# Side-chain edits in a minibinder for a Roseospira CdiI domain protein

A binder for this site has to cover a mostly helical surface on which charged and polar side chains lie among small nonpolar ones. The chemical problem is to bury the nonpolar patches without crowding them, while giving the polar groups suitable partners. The target is a CdiI immunity protein domain-containing protein from Roseospira, and the sequence shown may be one domain of it.

Target: MAAFPHLDQLFGGYLHQDFDAVHGSFEEAVADFARTDPSRVEPLRQEMTRFLAHYGADADAEYTRRYGGDIALAAPDETAAALFGEIDALLVAAR

The starting design, a 90-residue minibinder, faces the site with strands and loops: SRVYELEEGIRLEVRDGPEVAAFTFERNGRKVALFFDKEDRRLVLVVGARVVELDAETRDRFVRLMEKVLRGEASEEDFRELVEIVRRYL

A model of the two together, with the target as the first chain:
Amino acid sequence: MAAFPHLDQLFGGYLHQDFDAVHGSFEEAVADFARTDPSRVEPLRQEMTRFLAHYGADADAEYTRRYGGDIALAAPDETAAALFGEIDALLVAAR
Amino acid sequence: SRVYELEEGIRLEVRDGPEVAAFTFERNGRKVALFFDKEDRRLVLVVGARVVELDAETRDRFVRLMEKVLRGEASEEDFRELVEIVRRYL
């Protein structure tokens, strides 16, 4: 089974289901991840790319299996690709 | 990353990592991305927020062209072929 340790850290430590109470916003939680250890930004970006390439059409199901308890894809137009794109943009901006 | 200004106003950004490569094409605020897992040799096209399935012929064309670009061996004609394939998604 493919491993994504930086995605696990992001969702487990920063984008968990109570992130609003801890970080104030989705954007601040991502920024806090990057600020706490900037050296993990590029590995996380690579993992998001690898996740999408590896799972392809199954990406939303696999995202939900791993992280749906933290951040759900609640609407039909919410996808793993869109969420990872938003996270990627926030990581780039935080650099 | 490397940036190319292609025909038809398309900007291509290439991110080449040890395990993955990402080609992002942008025109007029619209983006499409090719994400390639080098170990599994899997390719996905992302248009807007959606994964788009590619037929085998189109996938094979993308992989061949992407590898030429990554090796620094892509010709002007190779970049034109990339534009030809990708413009229908932009």

All structures and binding outcomes here come from computation, and none is measured. Edits always refer to binder residues. Each trial is compared with the parent, the best design up to that point.

## The central sheet and its flanking loops

Trial 1 is D40P + E67R. Binder D40, in a loop, hydrogen bonds to target H54, while helical E67 has no lasting target contact. Predicted binding drops sharply. The variant has no reliable bound structure. Proline may strain the loop, but its effect cannot be separated from the charge reversal.

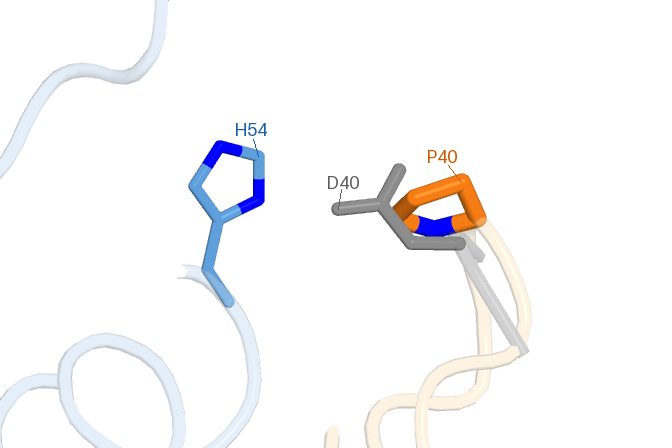
D40P beside target H54, with the old side chain in gray, the new one in orange and target residues in blue. These views use one predicted model apiece and draw its polar contacts as dashes; the text goes by what most predictions agree on, which may be fewer bonds.

Trial 2, F35N + V44W, alters the sheet, where binder F35 rests on target T49 and L52, and binder V44 on target L52 and A53. With these edits, the binder is expected to bind far worse. No dependable complex emerges. Either a polar amide or a bulky indole could disturb this largely nonpolar patch.

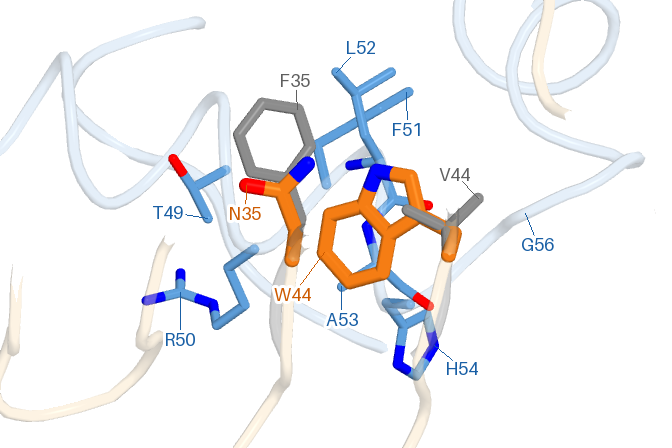
F35N + V44W laid onto the parent's pose, near target T49, L52 and A53.

Trial 3 evaluates R15Q + R50M. Binder R15 lies near the like charge of target R45, and binder R50 makes no persistent contact. The computed verdict is strongly unfavorable. The binder's position becomes uncertain, and the contacts do not explain why removing an apparent repulsion fails to help.

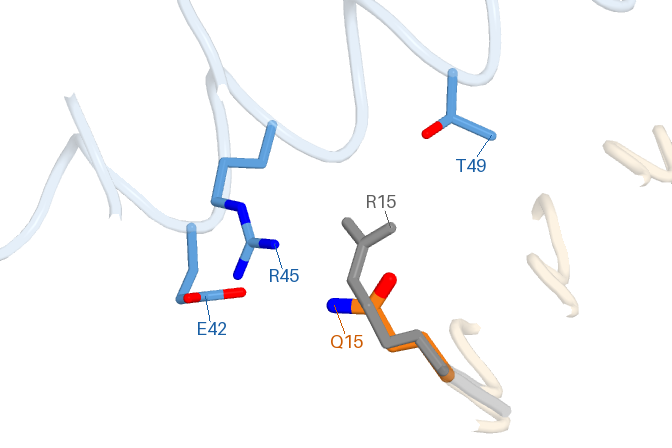
R15Q near target E42, R45 and T49.

Trial 4 is A21V + D40H. Binder A21 grazes target T49, and binder D40 hydrogen bonds to target H54. Predicted binding strength seems level with the parent, which is retained. Binder H40 lies against target H54, and binder D37 now supplies a hydrogen bond to it, which may offset the one lost. Binder V21 finds no stable contact.

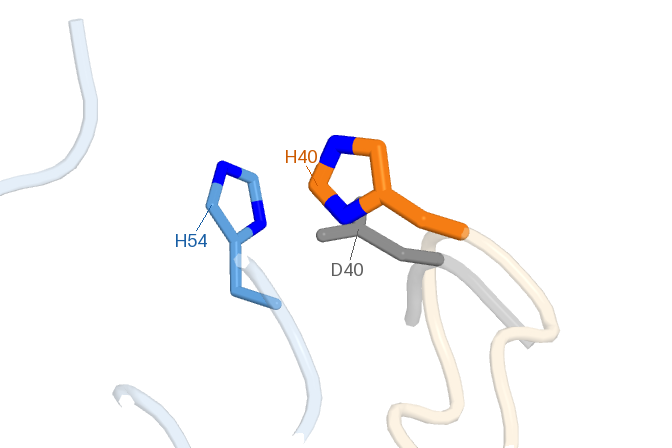
D40H beside target H54.

Trial 5, F36Y + D37V, changes adjacent strand residues. Binder F36 brushes target A53, and binder D37 lightly contacts target R50, A53 and H54. Set against the parent, the variant is far inferior in modelled binding. Its placement is unreliable. Losing a carboxylate near arginine and histidine is a plausible cause, though the added hydroxyl may contribute.

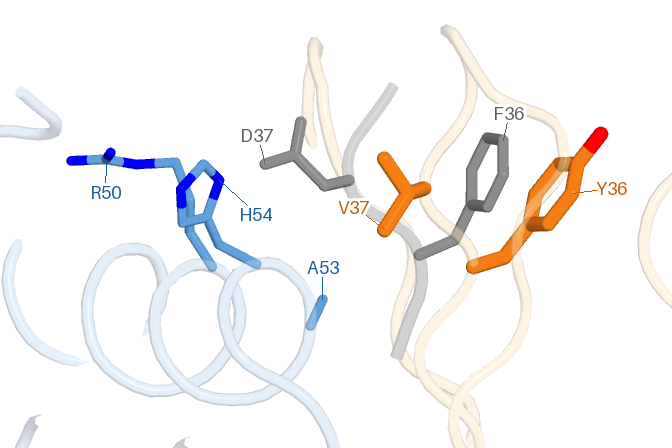
F36Y + D37V near target R50, A53 and H54.

## The loop facing target T79

Trial 6 examines F36L + A49Q. Binder F36 only skims target A53, while the backbone of binder A49 hydrogen bonds to target T79. Predicted binding is greatly diminished. Without a trustworthy complex, crowding by glutamine and a disturbed sheet both remain possible.

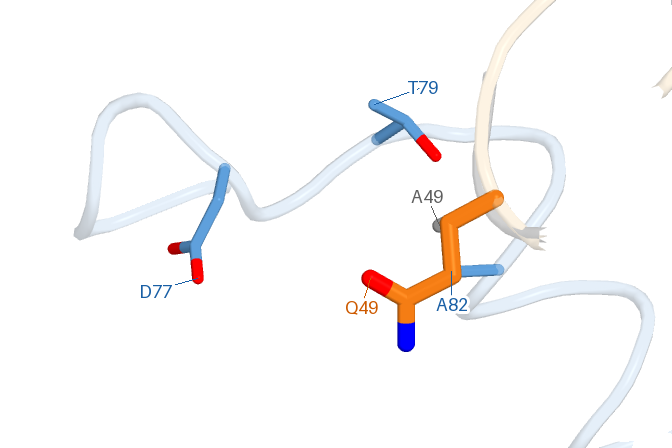
A49Q near target D77, T79 and A82.

Trial 7 makes A49F alone, at the residue whose backbone bonds to target T79. Modelled binding goes steeply down. No clear binding arrangement is found. A backbone bond needs a close approach, which a phenyl ring probably obstructs.

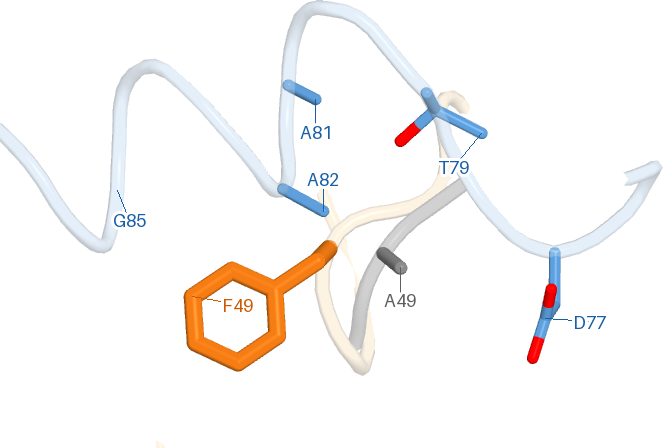
A49F near target T79, A81 and A82.

## Along the target helix from E42 to H54

Trial 8 is G17Y + A22P. Binder G17, in a strand, has no regular target contact, and loop residue A22 just reaches target T49. If both edits are made, the binder is predicted to bind better, and this variant becomes the parent. Binder Y17 hydrogen bonds to target E42 and lies against Q46, while binder P22 sits on target T49. Tyrosine plausibly fills empty space and proline may stiffen the loop, but their shares are unknown.

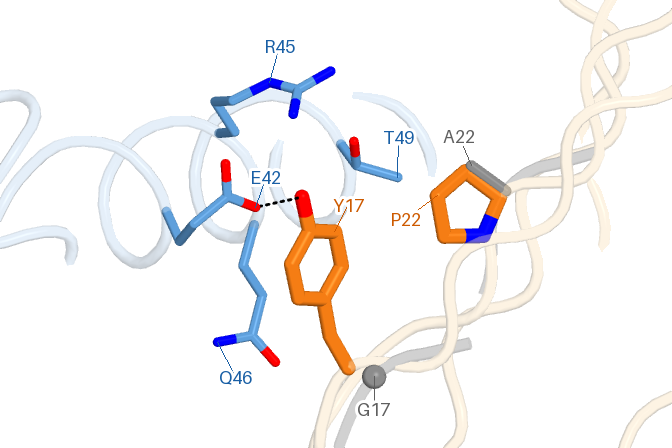
G17Y + A22P along target E42, R45, Q46 and T49.

Trial 9 evaluates D40G, removing the side chain that hydrogen bonds to target H54. The computed call is favorable, and the edit is carried forward. Binder G40 makes no lasting contact, but binder D37 now touches and hydrogen bonds to target H54. The two aspartates may have been competing for the histidine.

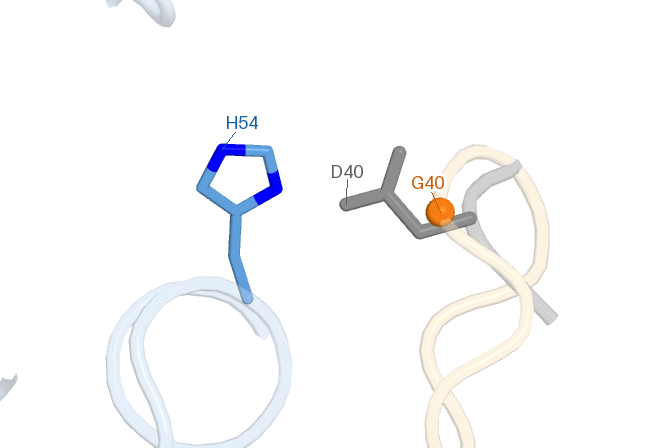
D40G beside target H54.

Trial 10 is A21S + F35A. Binder A21 is not steadily engaged, while binder F35 covers target T49 and L52. Predicted binding strength seems higher than the parent's, so both edits stay. Binder S21 remains unengaged, and A35 only grazes target T49 and A53, but binder V46 and V51 now meet target L52. Removing the ring may let the sheet settle closer, although the serine's role is not isolated.

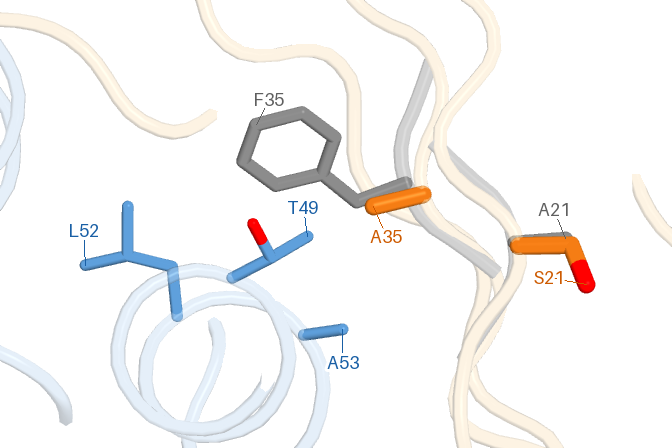
A21S + F35A near target T49, L52 and A53.

Trial 11 is Y17Q + D37Q. Binder Y17 hydrogen bonds to target E42 and contacts R45 and Q46. Binder D37 forms a salt bridge with target R50, touches A53 and hydrogen bonds to H54. Against the parent, modelled binding is markedly inferior. The docking is no longer credible, perhaps because glutamine replaces neither the ring's surface nor the aspartate's charge.

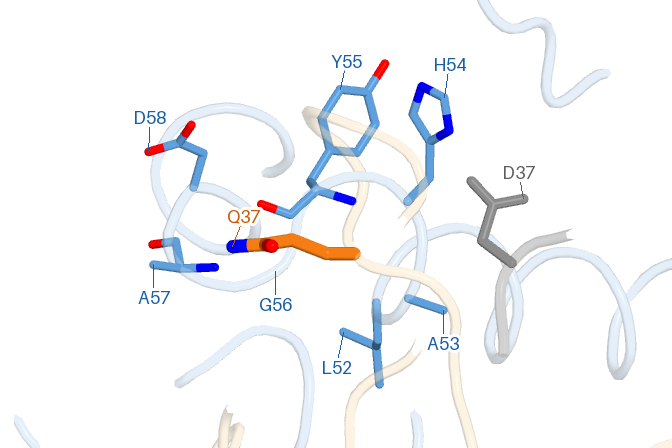
D37Q laid onto the parent's pose, near target A53 and H54.

## The sheet and the margins of the site

Trial 12 examines A49V + V51L. Binder A49 bonds through its backbone to target T79, and binder V51 nestles against target L52 and G56. Predicted binding is severely diminished. No well-defined complex forms. Both edits add bulk at close contacts, so either could hold the binder away.

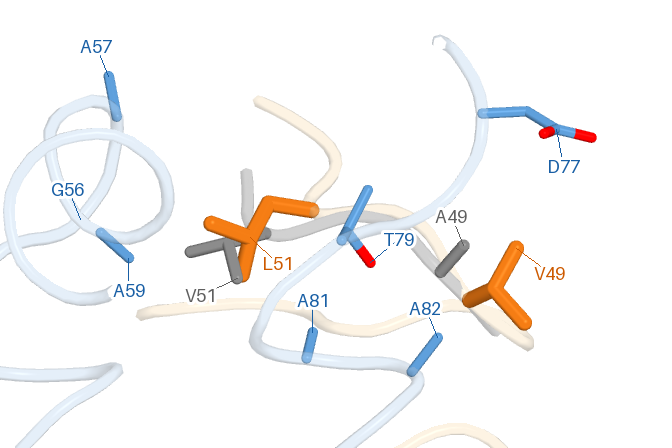
A49V + V51L near target G56, T79 and A81.

Trial 13 is R15D + E19Q. Binder R15 lies against target R45 despite their like charges. Binder E19 forms a salt bridge with target R50 and a backbone hydrogen bond to Q46. Computed binding falls a long way. The bound geometry is unresolved. Losing the salt bridge may outweigh any better charge match at binder position 15, or the arginine may itself be useful.

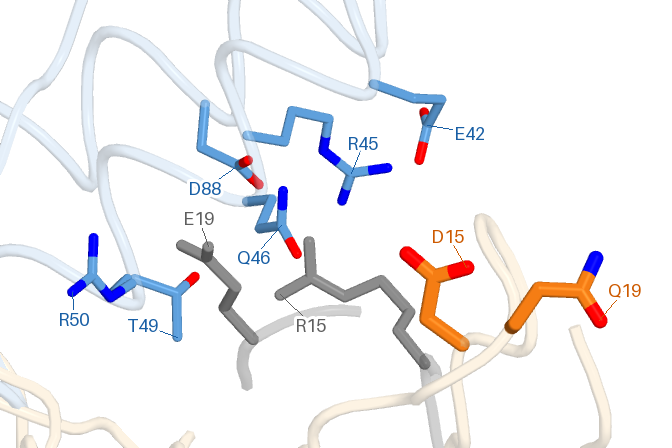
R15D + E19Q laid onto the parent's pose, near target R45, Q46, R50 and D88.

Trial 14 makes V44W alone, where the binder's valine rests on target A53. With this edit, the binder is expected to bind much worse. It cannot be placed with confidence, and the indole is probably too large. This edit could therefore account for trial 2 without F35N.

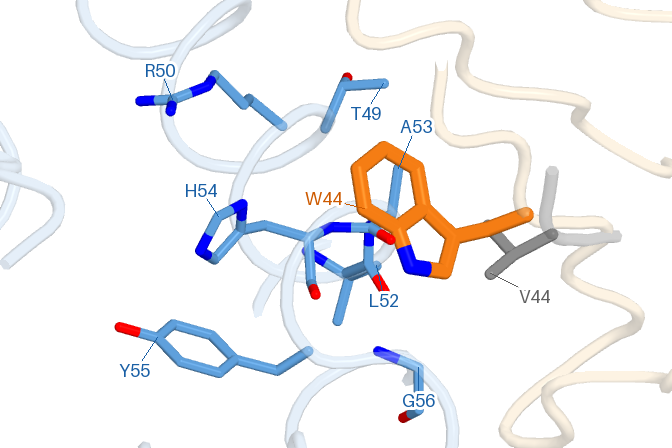
V44W laid onto the parent's pose, near target L52, A53 and H54.

Trial 15 evaluates V44Q at the same contact with target A53. The predicted effect is strongly unfavorable. Again there is no dependable complex. Together, the two substitutions suggest a need for a compact, nonpolar side chain, and valine also suits a strand.

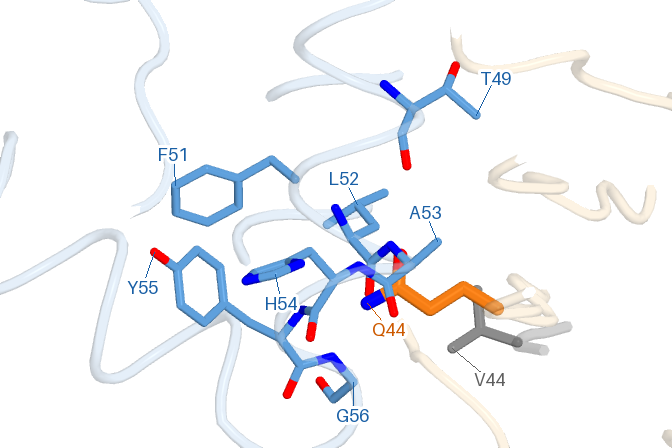
V44Q laid onto the parent's pose, near target L52, A53 and H54.

Trial 16, G40E, puts a side chain on a binder loop residue with no steady contact. Modelled binding strength seems higher than the parent's, and the variant replaces it. Binder E40 and E39 both lie against target H54, binder R42 reaches target Y55, and binder E53 meets target G56. The longer glutamate may add contact without competing with binder D37, as aspartate perhaps did.

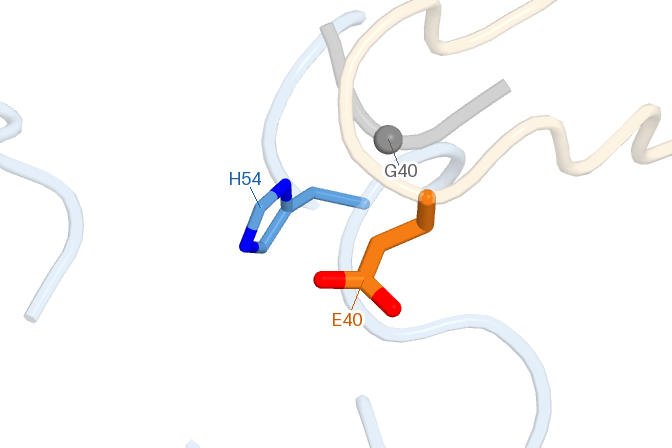
G40E beside target H54.

Trial 17 is G48A + A49Y. Binder G48 brushes target A81 and A82, and binder A49 makes the backbone bond to target T79. The variant's predicted binding is far inferior to the parent's. Binder Y49 keeps that bond and touches target A82, while A48 has no lasting contact. Elsewhere, binder D37 loses its hydrogen bond to target H54, and binder E19 its side contact with target Q46. A bulkier loop may shift the whole binder.

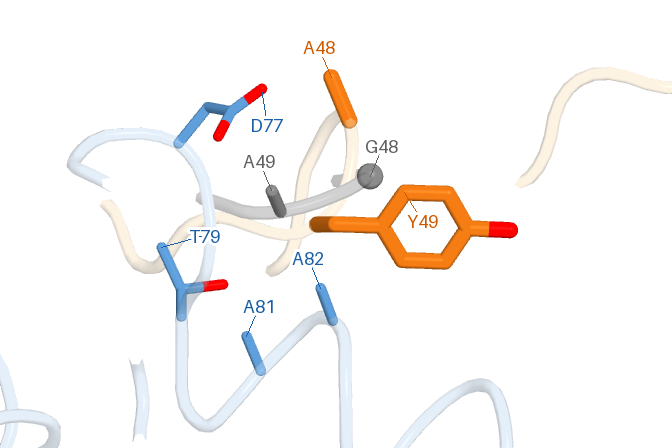
G48A + A49Y near target T79, A81 and A82.

Trial 18 examines D37V alone. Binder D37 contacts target A53 and H54 and hydrogen bonds to the histidine. Computed binding is heavily diminished. Binder V37 retains only the contact with target A53. Binder R42 gains a bond to that alanine's backbone, but binder E19 lets go of target Q46. The carboxylate appears to help hold the interface in register, consistent with trials 5 and 11.

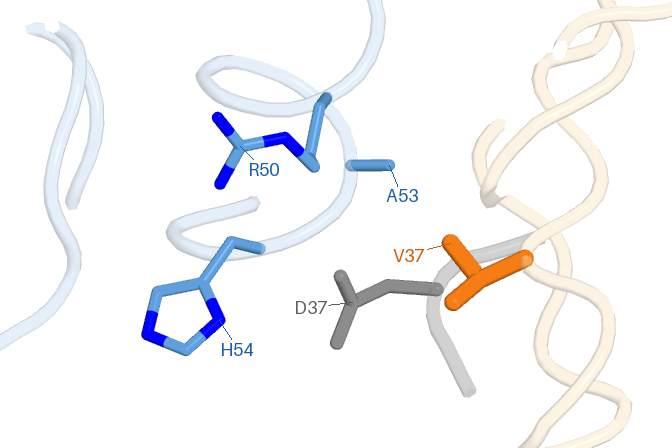
D37V near target R50, A53 and H54.

Trial 19 is P22N, replacing the binder proline that sits on target T49. Predicted binding goes down. Binder N22 keeps that contact and adds a hydrogen bond, yet binder E19 loses its hold on target Q46, and binder Y17 no longer lies against target E42. Proline's rigidity probably matters more than the extra bond.

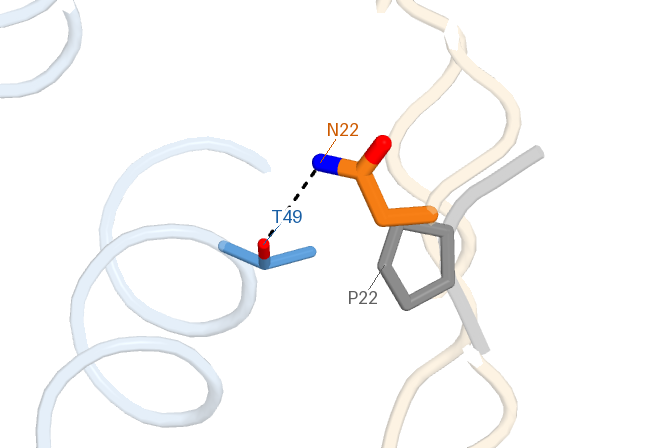
P22N beside target T49.

## The resulting interface

The best design is the variant from trial 16, which carries G17Y + A21S + A22P + F35A + D40E. It is predicted to bind far better than the start, with a confidently modelled interface.

Final design: SRVYELEEGIRLEVRDYPEVSPFTFERNGRKVALAFDKEERRLVLVVGARVVELDAETRDRFVRLMEKVLRGEASEEDFRELVEIVRRYL

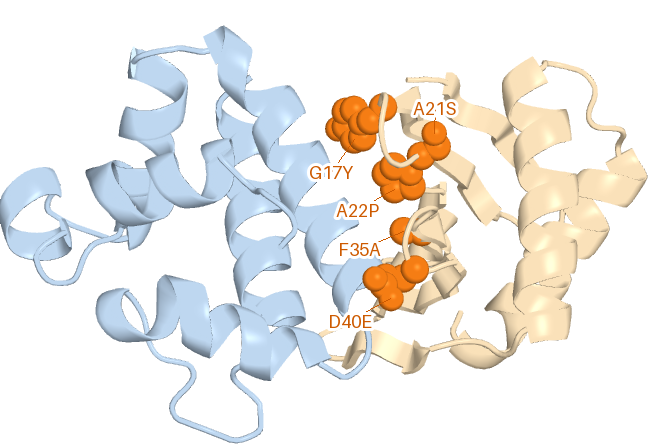
The final complex, with the target in pale blue, the binder in pale orange and side chains that differ from the start as orange spheres.

The predictions favor a binder that follows the target helix from E42 to H54. At one end, binder Y17 offers a ring to target R45 and Q46 and a hydrogen bond to E42. Acidic binder E19 pairs with target R50, and rigid binder P22 covers target T49. Binder R15 forms a salt bridge with target D88 despite its closeness to R45. At the other end, target H54 takes a hydrogen bond from binder D37 and a backbone bond from binder R42, with binder E39 and E40 alongside.

Between these polar contacts, the predictions favor compact nonpolar side chains: alanine at binder position 35 and valines at 44, 46 and 51, facing target L52 and A53. Binder position 49 does best as alanine, with its backbone bonded to target T79. The support is firmest for binder positions 22, 37, 40, 44 and 49, where single edits are tested.

The changes to avoid are added bulk at binder positions 44 and 49, a polar replacement at 44, and loss of the carboxylate at 37 or the proline at 22. A new local contact does not ensure better predicted binding when contacts elsewhere on the helix are lost.